Interviewer: The target is ArsD, the arsenical resistance operon trans-acting repressor from Syntrophothermus: MADEKVLVEVFDGKAVAIGCGCSAPCGSDEGCGADISWKEATEKLACDLSRTYGEKVEVKYVDTREKGIKAYPMIQRLAEVGYPFPIISIGGKPRLAGAIDVEQIQSMLDEVLSA

The starting nanobody, numbered sequentially along its chain: QVQLVESGGGLVQAGDSLRLSCAASGRTFSLVAAGWFRQALGKEREFVAVINWGVGSTYYTDSVKGRFTISRDNAKNTVYLQMNSLKPEDTAVYYCARAEVYDLERPGEPRLYAYWGQGTQVTVSS

Folding the sequences together gives this model.
């Protein structure tokens, strides 16, 4: 019997823009205000979840812009309805949208792993 | 950094209507959801309605479907709850809540809501 890892996927479709389109000077990390690198945030999430769950959980960052959103039909549908990136799947099922909330992700993982 | 101010509660009779309002101020740019919850005396806080701020899609608890309508005014950063055909069992303190994350399966999950109003009493007499 194989134990399956629970997969946490963080789908990004609108990252911090290349170049600066906000009112701040170009080249300033602080210049676009609340813009967030979801790739970097996903790397931190992966570290946090590894400390809590070890090998039971795997975290992947998925930039939907690389292959195009059509490669991800369910994510495309959610984005079209108006759910903001990032969209986070747990066990292949989209569960959260708008931000990476480690506490909510942990709560959902606890439910999945204890089931 | 986000302040929520509710208004519109009161004492009414069964069958009456009320409209609740909740204005948000502060750093509101990251808010993706607005919801209404209620807590009757001696009960747990329960979900009533939620609206996706961007598109305006809505989700309701079963007991209020067809009677309650959640809506928003983006320019005023205000969410509303229109409550029609009120029943004594709708008596509760109604709370406005805002979230920076939306739960795609459980949009009424209270843990998602980081910001809460102080509540407004709605009392429906028979």
């Amino acid at each position: 019997m194989a134990d399956e890892k629970v997969l946490v996927e963080v789908f990004d479709g609108k990252a911090v823009a290349i170049g600066c389109g906000c009112s701040a000077p170009c080249g300033s990390d602080e210049g676009c205000g609340a813009d967030i690198s979801w790739k970097e945030a996903t790397e931190k999430l992966a570290c946090d979840l590894s400390r809590t769950y070890g090998e039971k959980v795997e975290v992947k960052y998925v930039d939907t812009r690389e292959k195009g959103i059509k490669a991800y039909p369910m994510i495309q549908r959610l984005a079209e309805v108006g759910y903001p990136f990032p969209i986070i799947s747990i066990g292949g099922k989209p569960r959260l949208a708008g931000a990476i909330d480690v506490e909510q992700i942990q709560s959902m993982l606890d439910e999945v792993l204890s089931a | 950094q986000v302040q929520l101010v509710e208004s519109g509660g009161g004492l009414v009779q069964a069958g009456d209507s009320l409209r609740l309002s909740c204005a948000a101020s502060g750093r509101t740019f990251s808010l993706v959801a607005a919801g209404w919850f209620r807590q009757a005396l001696g009960k747990e806080r329960e979900f009533v309605a939620v609206i996706n701020w961007g598109v305006g899609s809505t989700y309701y608890t079963d007991s209020v479907k067809g009677r309650f309508t959640i809506s928003r005014d983006n320019a005023k950063n205000t969410v509303y709850l229109q409550m029609n055909s009120l029943k004594p069992e709708d008596t509760a303190v109604y709370y406005c809540a805002r979230a920076e994350v939306y739960d795609l399966e459980r949009p009424g999950e209270p843990r998602l809501y980081a910001y809460w109003g102080q509540g407004t009493q709605v009392t429906v007499s028979s």

Designer: All structures and binding outcomes here are computed from modelled interfaces rather than measured.

Interviewer: The first variant makes E100P and L104F in the binder's CDR3. E100 grazes target A97, G98 and A99. L104 rests against target L78, Y83, P94, R95 and L96, with a backbone hydrogen bond to R95. How do you rate the pair?

Designer: Strongly beneficial, by prediction, so this becomes the parent sequence. F104 keeps those contacts and adds A97, while P100 only brushes the target. Binder D103 and R111 gain hydrogen bonds to target Q104, though R111 loses one to S107. The ring may fill this largely hydrophobic patch better, and proline may stiffen the loop, but their contributions can't be separated.

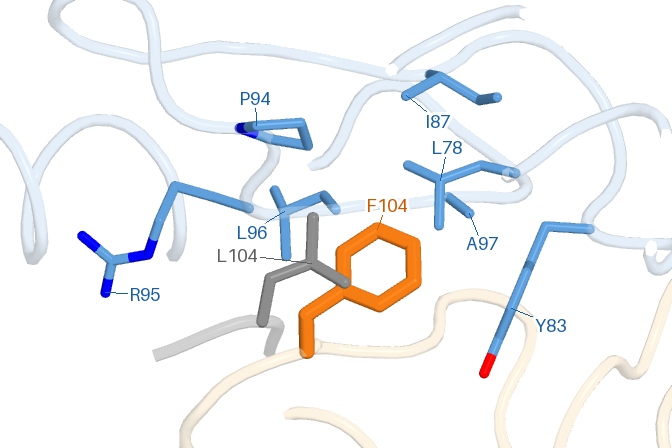
L104F beside target L78, Y83 and P94 to A97, with the old side chain gray, the new one orange and the target blue. The close-ups each come from a single predicted structure, whose polar contacts are dashed; the discussion ignores those that don't recur across predictions.

Interviewer: Next come D103F and R106Q. Binder D103 touches target L96 and hydrogen-bonds to Q104, while binder R106 forms a salt bridge with target E111. How would you describe the impact?

Designer: Very negative, most likely. No reliable bound arrangement emerges. Phenylalanine can't make the aspartate's hydrogen bond and glutamine lacks the arginine's charge, so either could contribute.

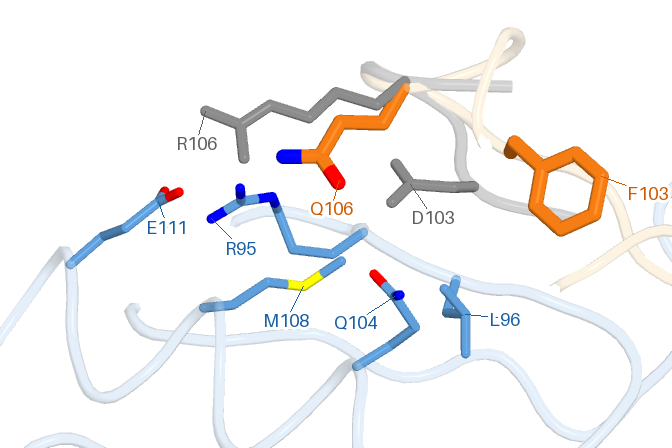
D103F and R106Q with target R95, L96, Q104, M108 and E111.

Interviewer: Take F29M with R106M. F29, in CDR1, skims target I18, and R106 pairs with E111. What is the expected outcome against the parent sequence?

Designer: Likely impaired. M29 settles against target C20 and C32, but M106 finds no lasting partner. The new CDR1 contacts apparently don't offset whatever the pair costs.

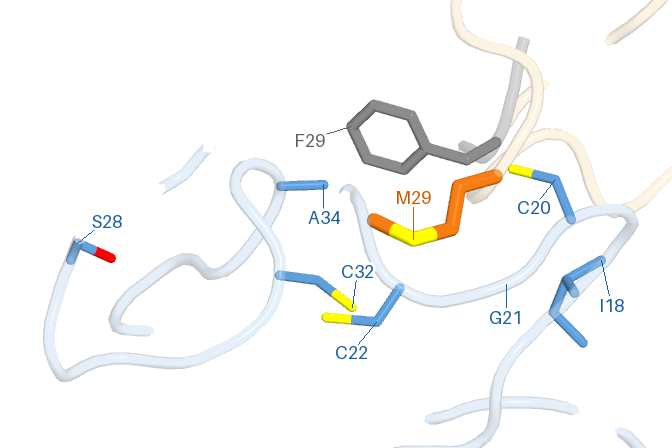
F29M near target I18, C20 and C32.

Interviewer: Give me a call on F29V with F104Y: keep, cut or indifferent? F29 has its light touch on I18, and F104 occupies the patch around target Y83 and L96.

Designer: Cut; predicted binding is far worse, with no dependable placement. Tyrosine's hydroxyl may be hard to accommodate in that patch, though valine could also matter.

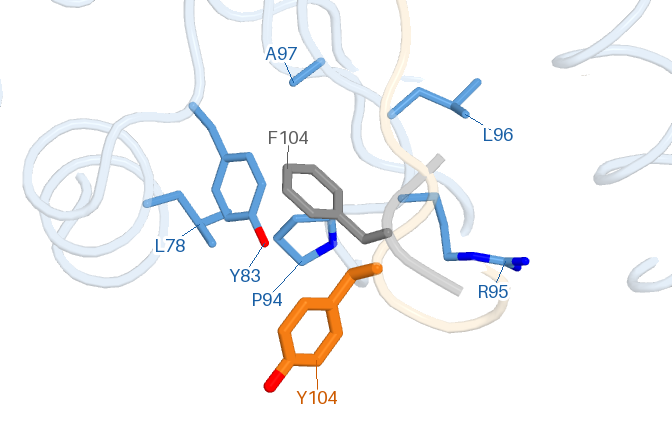
F104Y among target L78, Y83 and P94 to A97.

Interviewer: Rate R27I with F104I. R27, in CDR1, has no consistent contact, while F104 spans target L78, Y83 and P94 to A97.

Designer: Very harmful, most likely. I27 stays uninvolved. I104 keeps the backbone bond and most neighbours but misses A97. Both hydrogen bonds to target Q104 disappear, as does binder V55's contact with Y83. That suggests shape matters at 104 as well as hydrophobicity, although R27I could act indirectly.

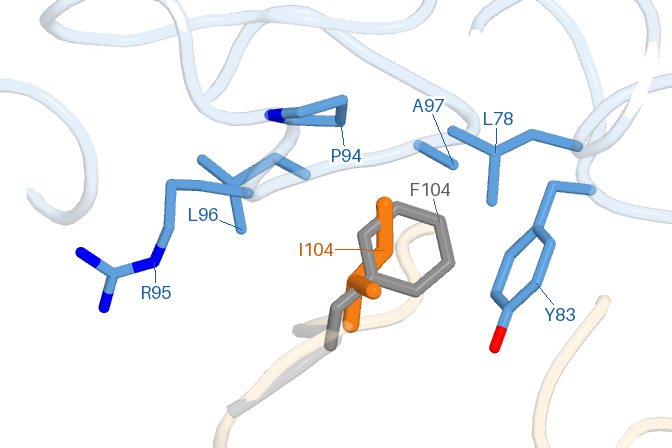
F104I against target L78, Y83 and P94 to A97.

Interviewer: What impact do V101P and Y102Q have? Binder V101 leans on target L96. Y102 lies against Y83 and makes a backbone hydrogen bond with A97.

Designer: Strongly negative in the prediction, which finds no convincing complex. Proline may distort the backbone that pairs with the target's strand, and glutamine gives up an aromatic contact.

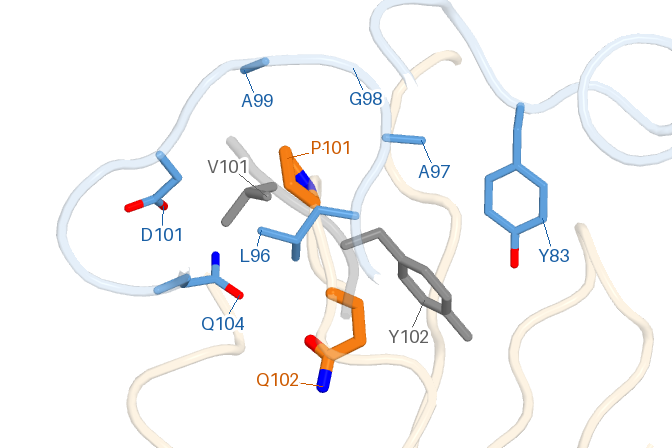
V101P and Y102Q beside target Y83, L96 and A97.

Interviewer: How should R106L with L112R compare with the parent sequence? R106 bridges to target E111, and binder L112 sits against target Q104.

Designer: Likely much impaired. L106 makes no stable contact. R112 hydrogen-bonds to Q104 and touches M108, but brings its positive charge near target R95. Binder D103 and R111 form new salt bridges, to R95 and E111, while their original bonds to Q104 and the V55 contact with Y83 are lost. Repulsion and rearrangement may outweigh the gains.

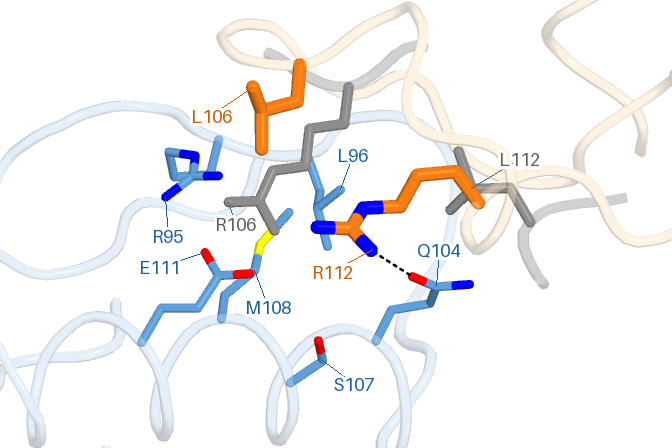
L112R and R106L with target R95, Q104, M108 and E111.

Interviewer: Keep or cut R106K with L112S? The old partners are again target E111 and Q104, respectively.

Designer: Cut; modelled binding falls sharply, and the nanobody has no trustworthy position. Lysine preserves the charge, so that alone isn't enough. Shrinking leucine to serine may remove support against the target's helix.

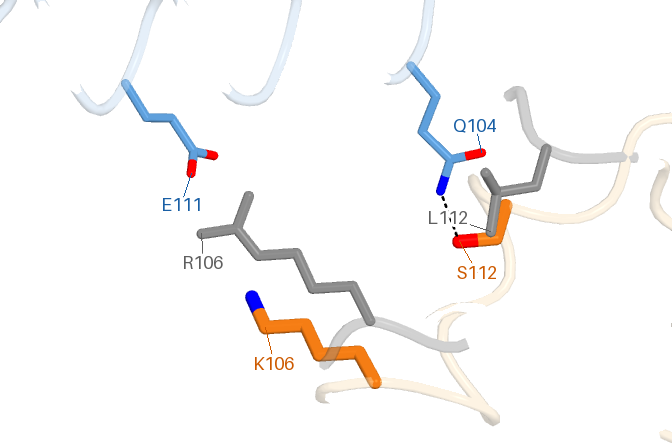
R106K and L112S facing target Q104 and E111.

Interviewer: Rate S57T with R106H. S57, in CDR2, just reaches target Y83, and R106 has its salt bridge.

Designer: Harmful, most likely. T57 meets target V81, H106 only grazes R95, and binder R111 loses its hydrogen bond to Q104. The threonine contact may be too little to compensate for the changes around CDR3.

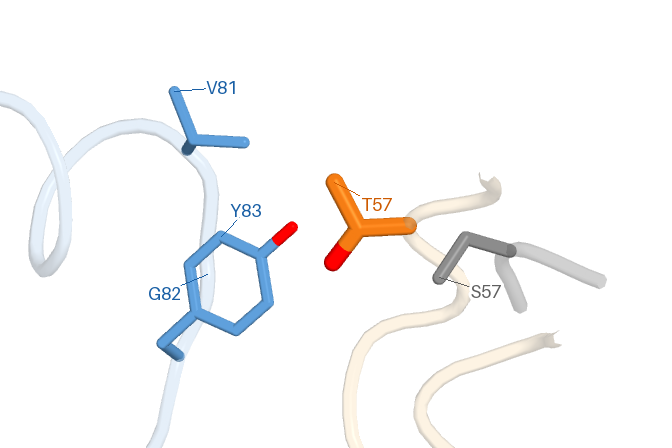
S57T near target V81, G82 and Y83.

Interviewer: Describe the impact of S30T with F104Y. S30, in CDR1, has no regular partner, while F104 nestles among target L78, Y83 and the strand.

Designer: Very negative, most likely, with no credible docking. Tyrosine has now fared badly alongside different companion substitutions, which strengthens the suspicion against its hydroxyl without isolating it.

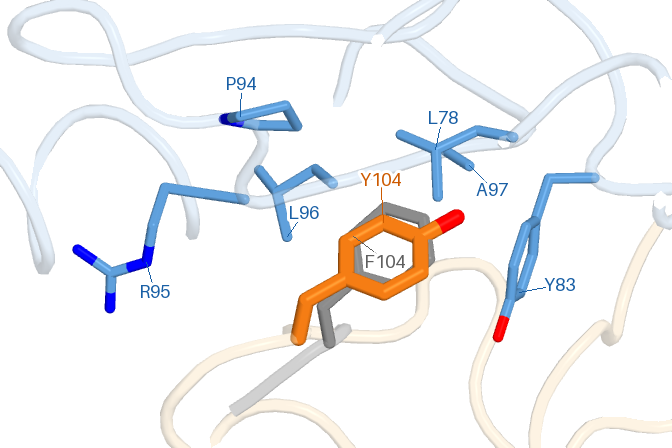
F104Y beside target L78, Y83 and P94 to A97.

Interviewer: What do you expect from Y102W with F104E? Both original rings touch target Y83, and their backbones bond to A97 and R95, respectively.

Designer: Binding is likely far below the parent sequence's, and the placement is uncertain. Burying glutamate among hydrophobic groups should be costly, even with R95 nearby. Tryptophan may also be too bulky.

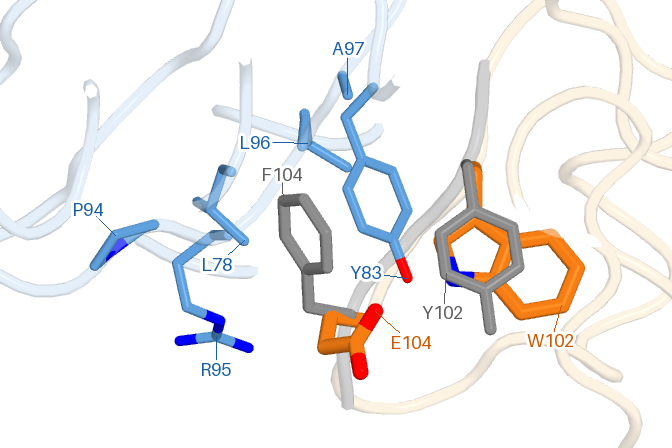
F104E and Y102W, laid onto the earlier design's pose, with target L78, Y83 and P94 to A97.

Interviewer: Your call on V32K with L112Y? V32, in CDR1, lightly touches target I18, P84, A97 and G98. L112 rests on target Q104.

Designer: Cut; predicted binding worsens greatly, with no well-defined complex. Lysine puts a charge beside nonpolar residues, and tyrosine may crowd the helix, but neither explanation is tested alone.

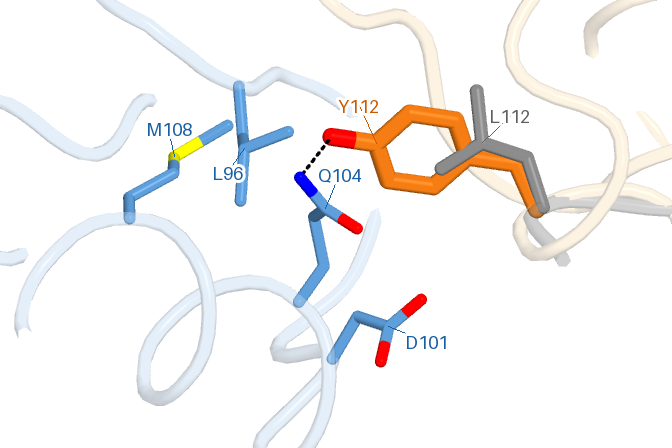
L112Y near target L96, D101, Q104 and M108.

Interviewer: Rate V101L with F104T. V101 contacts target L96, as does F104 within its broader patch.

Designer: Severely harmful, most likely, leaving no reliable arrangement to inspect. Small, polar threonine probably leaves the patch underfilled, and leucine's own effect is unknown.

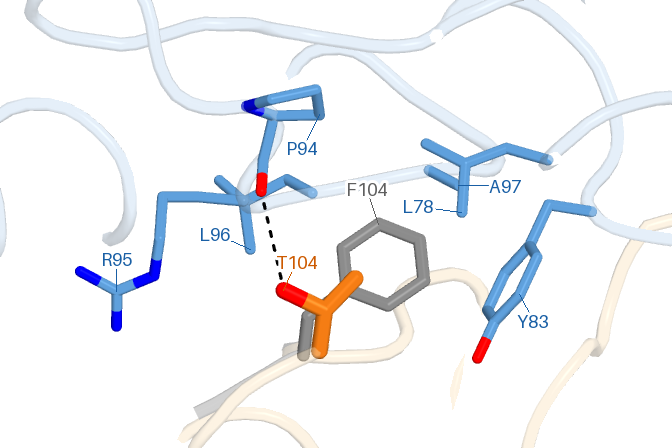
F104T among target L78, Y83 and P94 to A97.

Interviewer: What is the impact of G54N with E105D? G54, in CDR2, makes no persistent contact. Binder E105 lies along target K93 and R95, forming salt bridges with both.

Designer: Positive, most likely, and this becomes the parent sequence. N54 now rests against target P84. The shorter D105 gives up the packing but keeps the salt bridges. The gain could come from the added contact, a less flexible acidic side chain, or both.

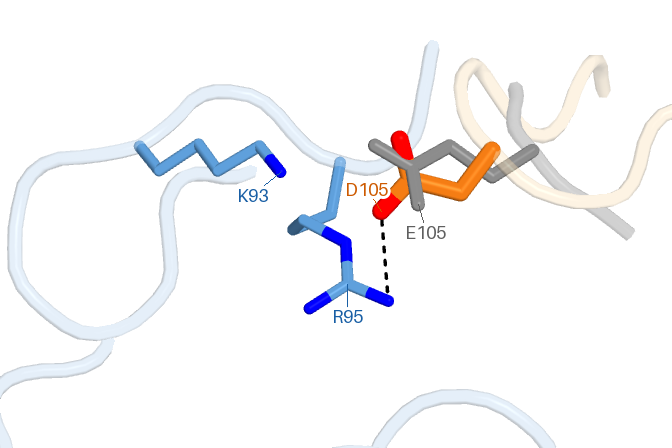
E105D facing target K93 and R95.

Interviewer: How should R106N with E109L compare with that parent sequence? R106 still pairs with target E111, and binder E109 brushes target Q104.

Designer: Likely improved, so both carry forward. N106 has no sustained contact, and L109 still only brushes Q104, so the contacts don't explain the gain. The salt bridge is evidently dispensable here, which cautions against blaming the earlier setbacks on its loss alone.

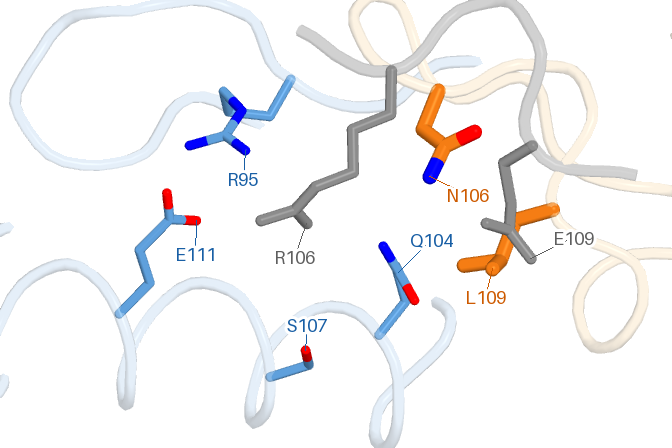
R106N and E109L with target R95, Q104, S107 and E111.

Interviewer: Which design comes out best overall?

Designer: That last variant, carrying G54N, E100P, L104F, E105D, R106N and E109L. Its modelled interface is confident, and it is predicted to bind far better than the start.

Its sequence is: QVQLVESGGGLVQAGDSLRLSCAASGRTFSLVAAGWFRQALGKEREFVAVINWNVGSTYYTDSVKGRFTISRDNAKNTVYLQMNSLKPEDTAVYYCARAPVYDFDNPGLPRLYAYWGQGTQVTVSS

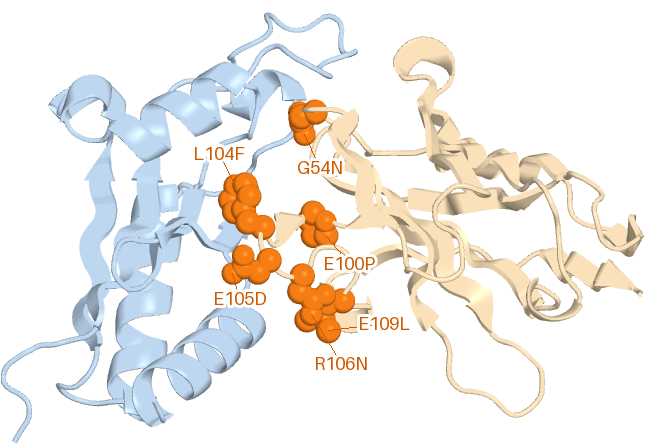
The final complex, with the target pale blue, the binder pale orange and side chains that differ from the start as orange spheres.

Interviewer: What does this target want from a binder?

Designer: The predictions favor a CDR3 that pairs with the target's strand, through backbone bonds from binder 102 to A97 and from 104 to R95. They favor phenylalanine at 104, against L78, Y83 and P94 to A97, supported by V101 on L96 and Y102 on Y83. An acidic residue at 105 suits target K93 and R95, while binder D103, R111 and L112 hold target Q104. At the edges, CDR2's N52, N54 and V55 cover target V81 to P84, and CDR1's F29 and V32 reach target C32, G33 and P84.

They argue against polar, charged or beta-branched residues at 104, added positive charge near target R95, and disturbing binder 101 to 103 or 112. Since every substitution comes with a companion, these preferences remain inferences.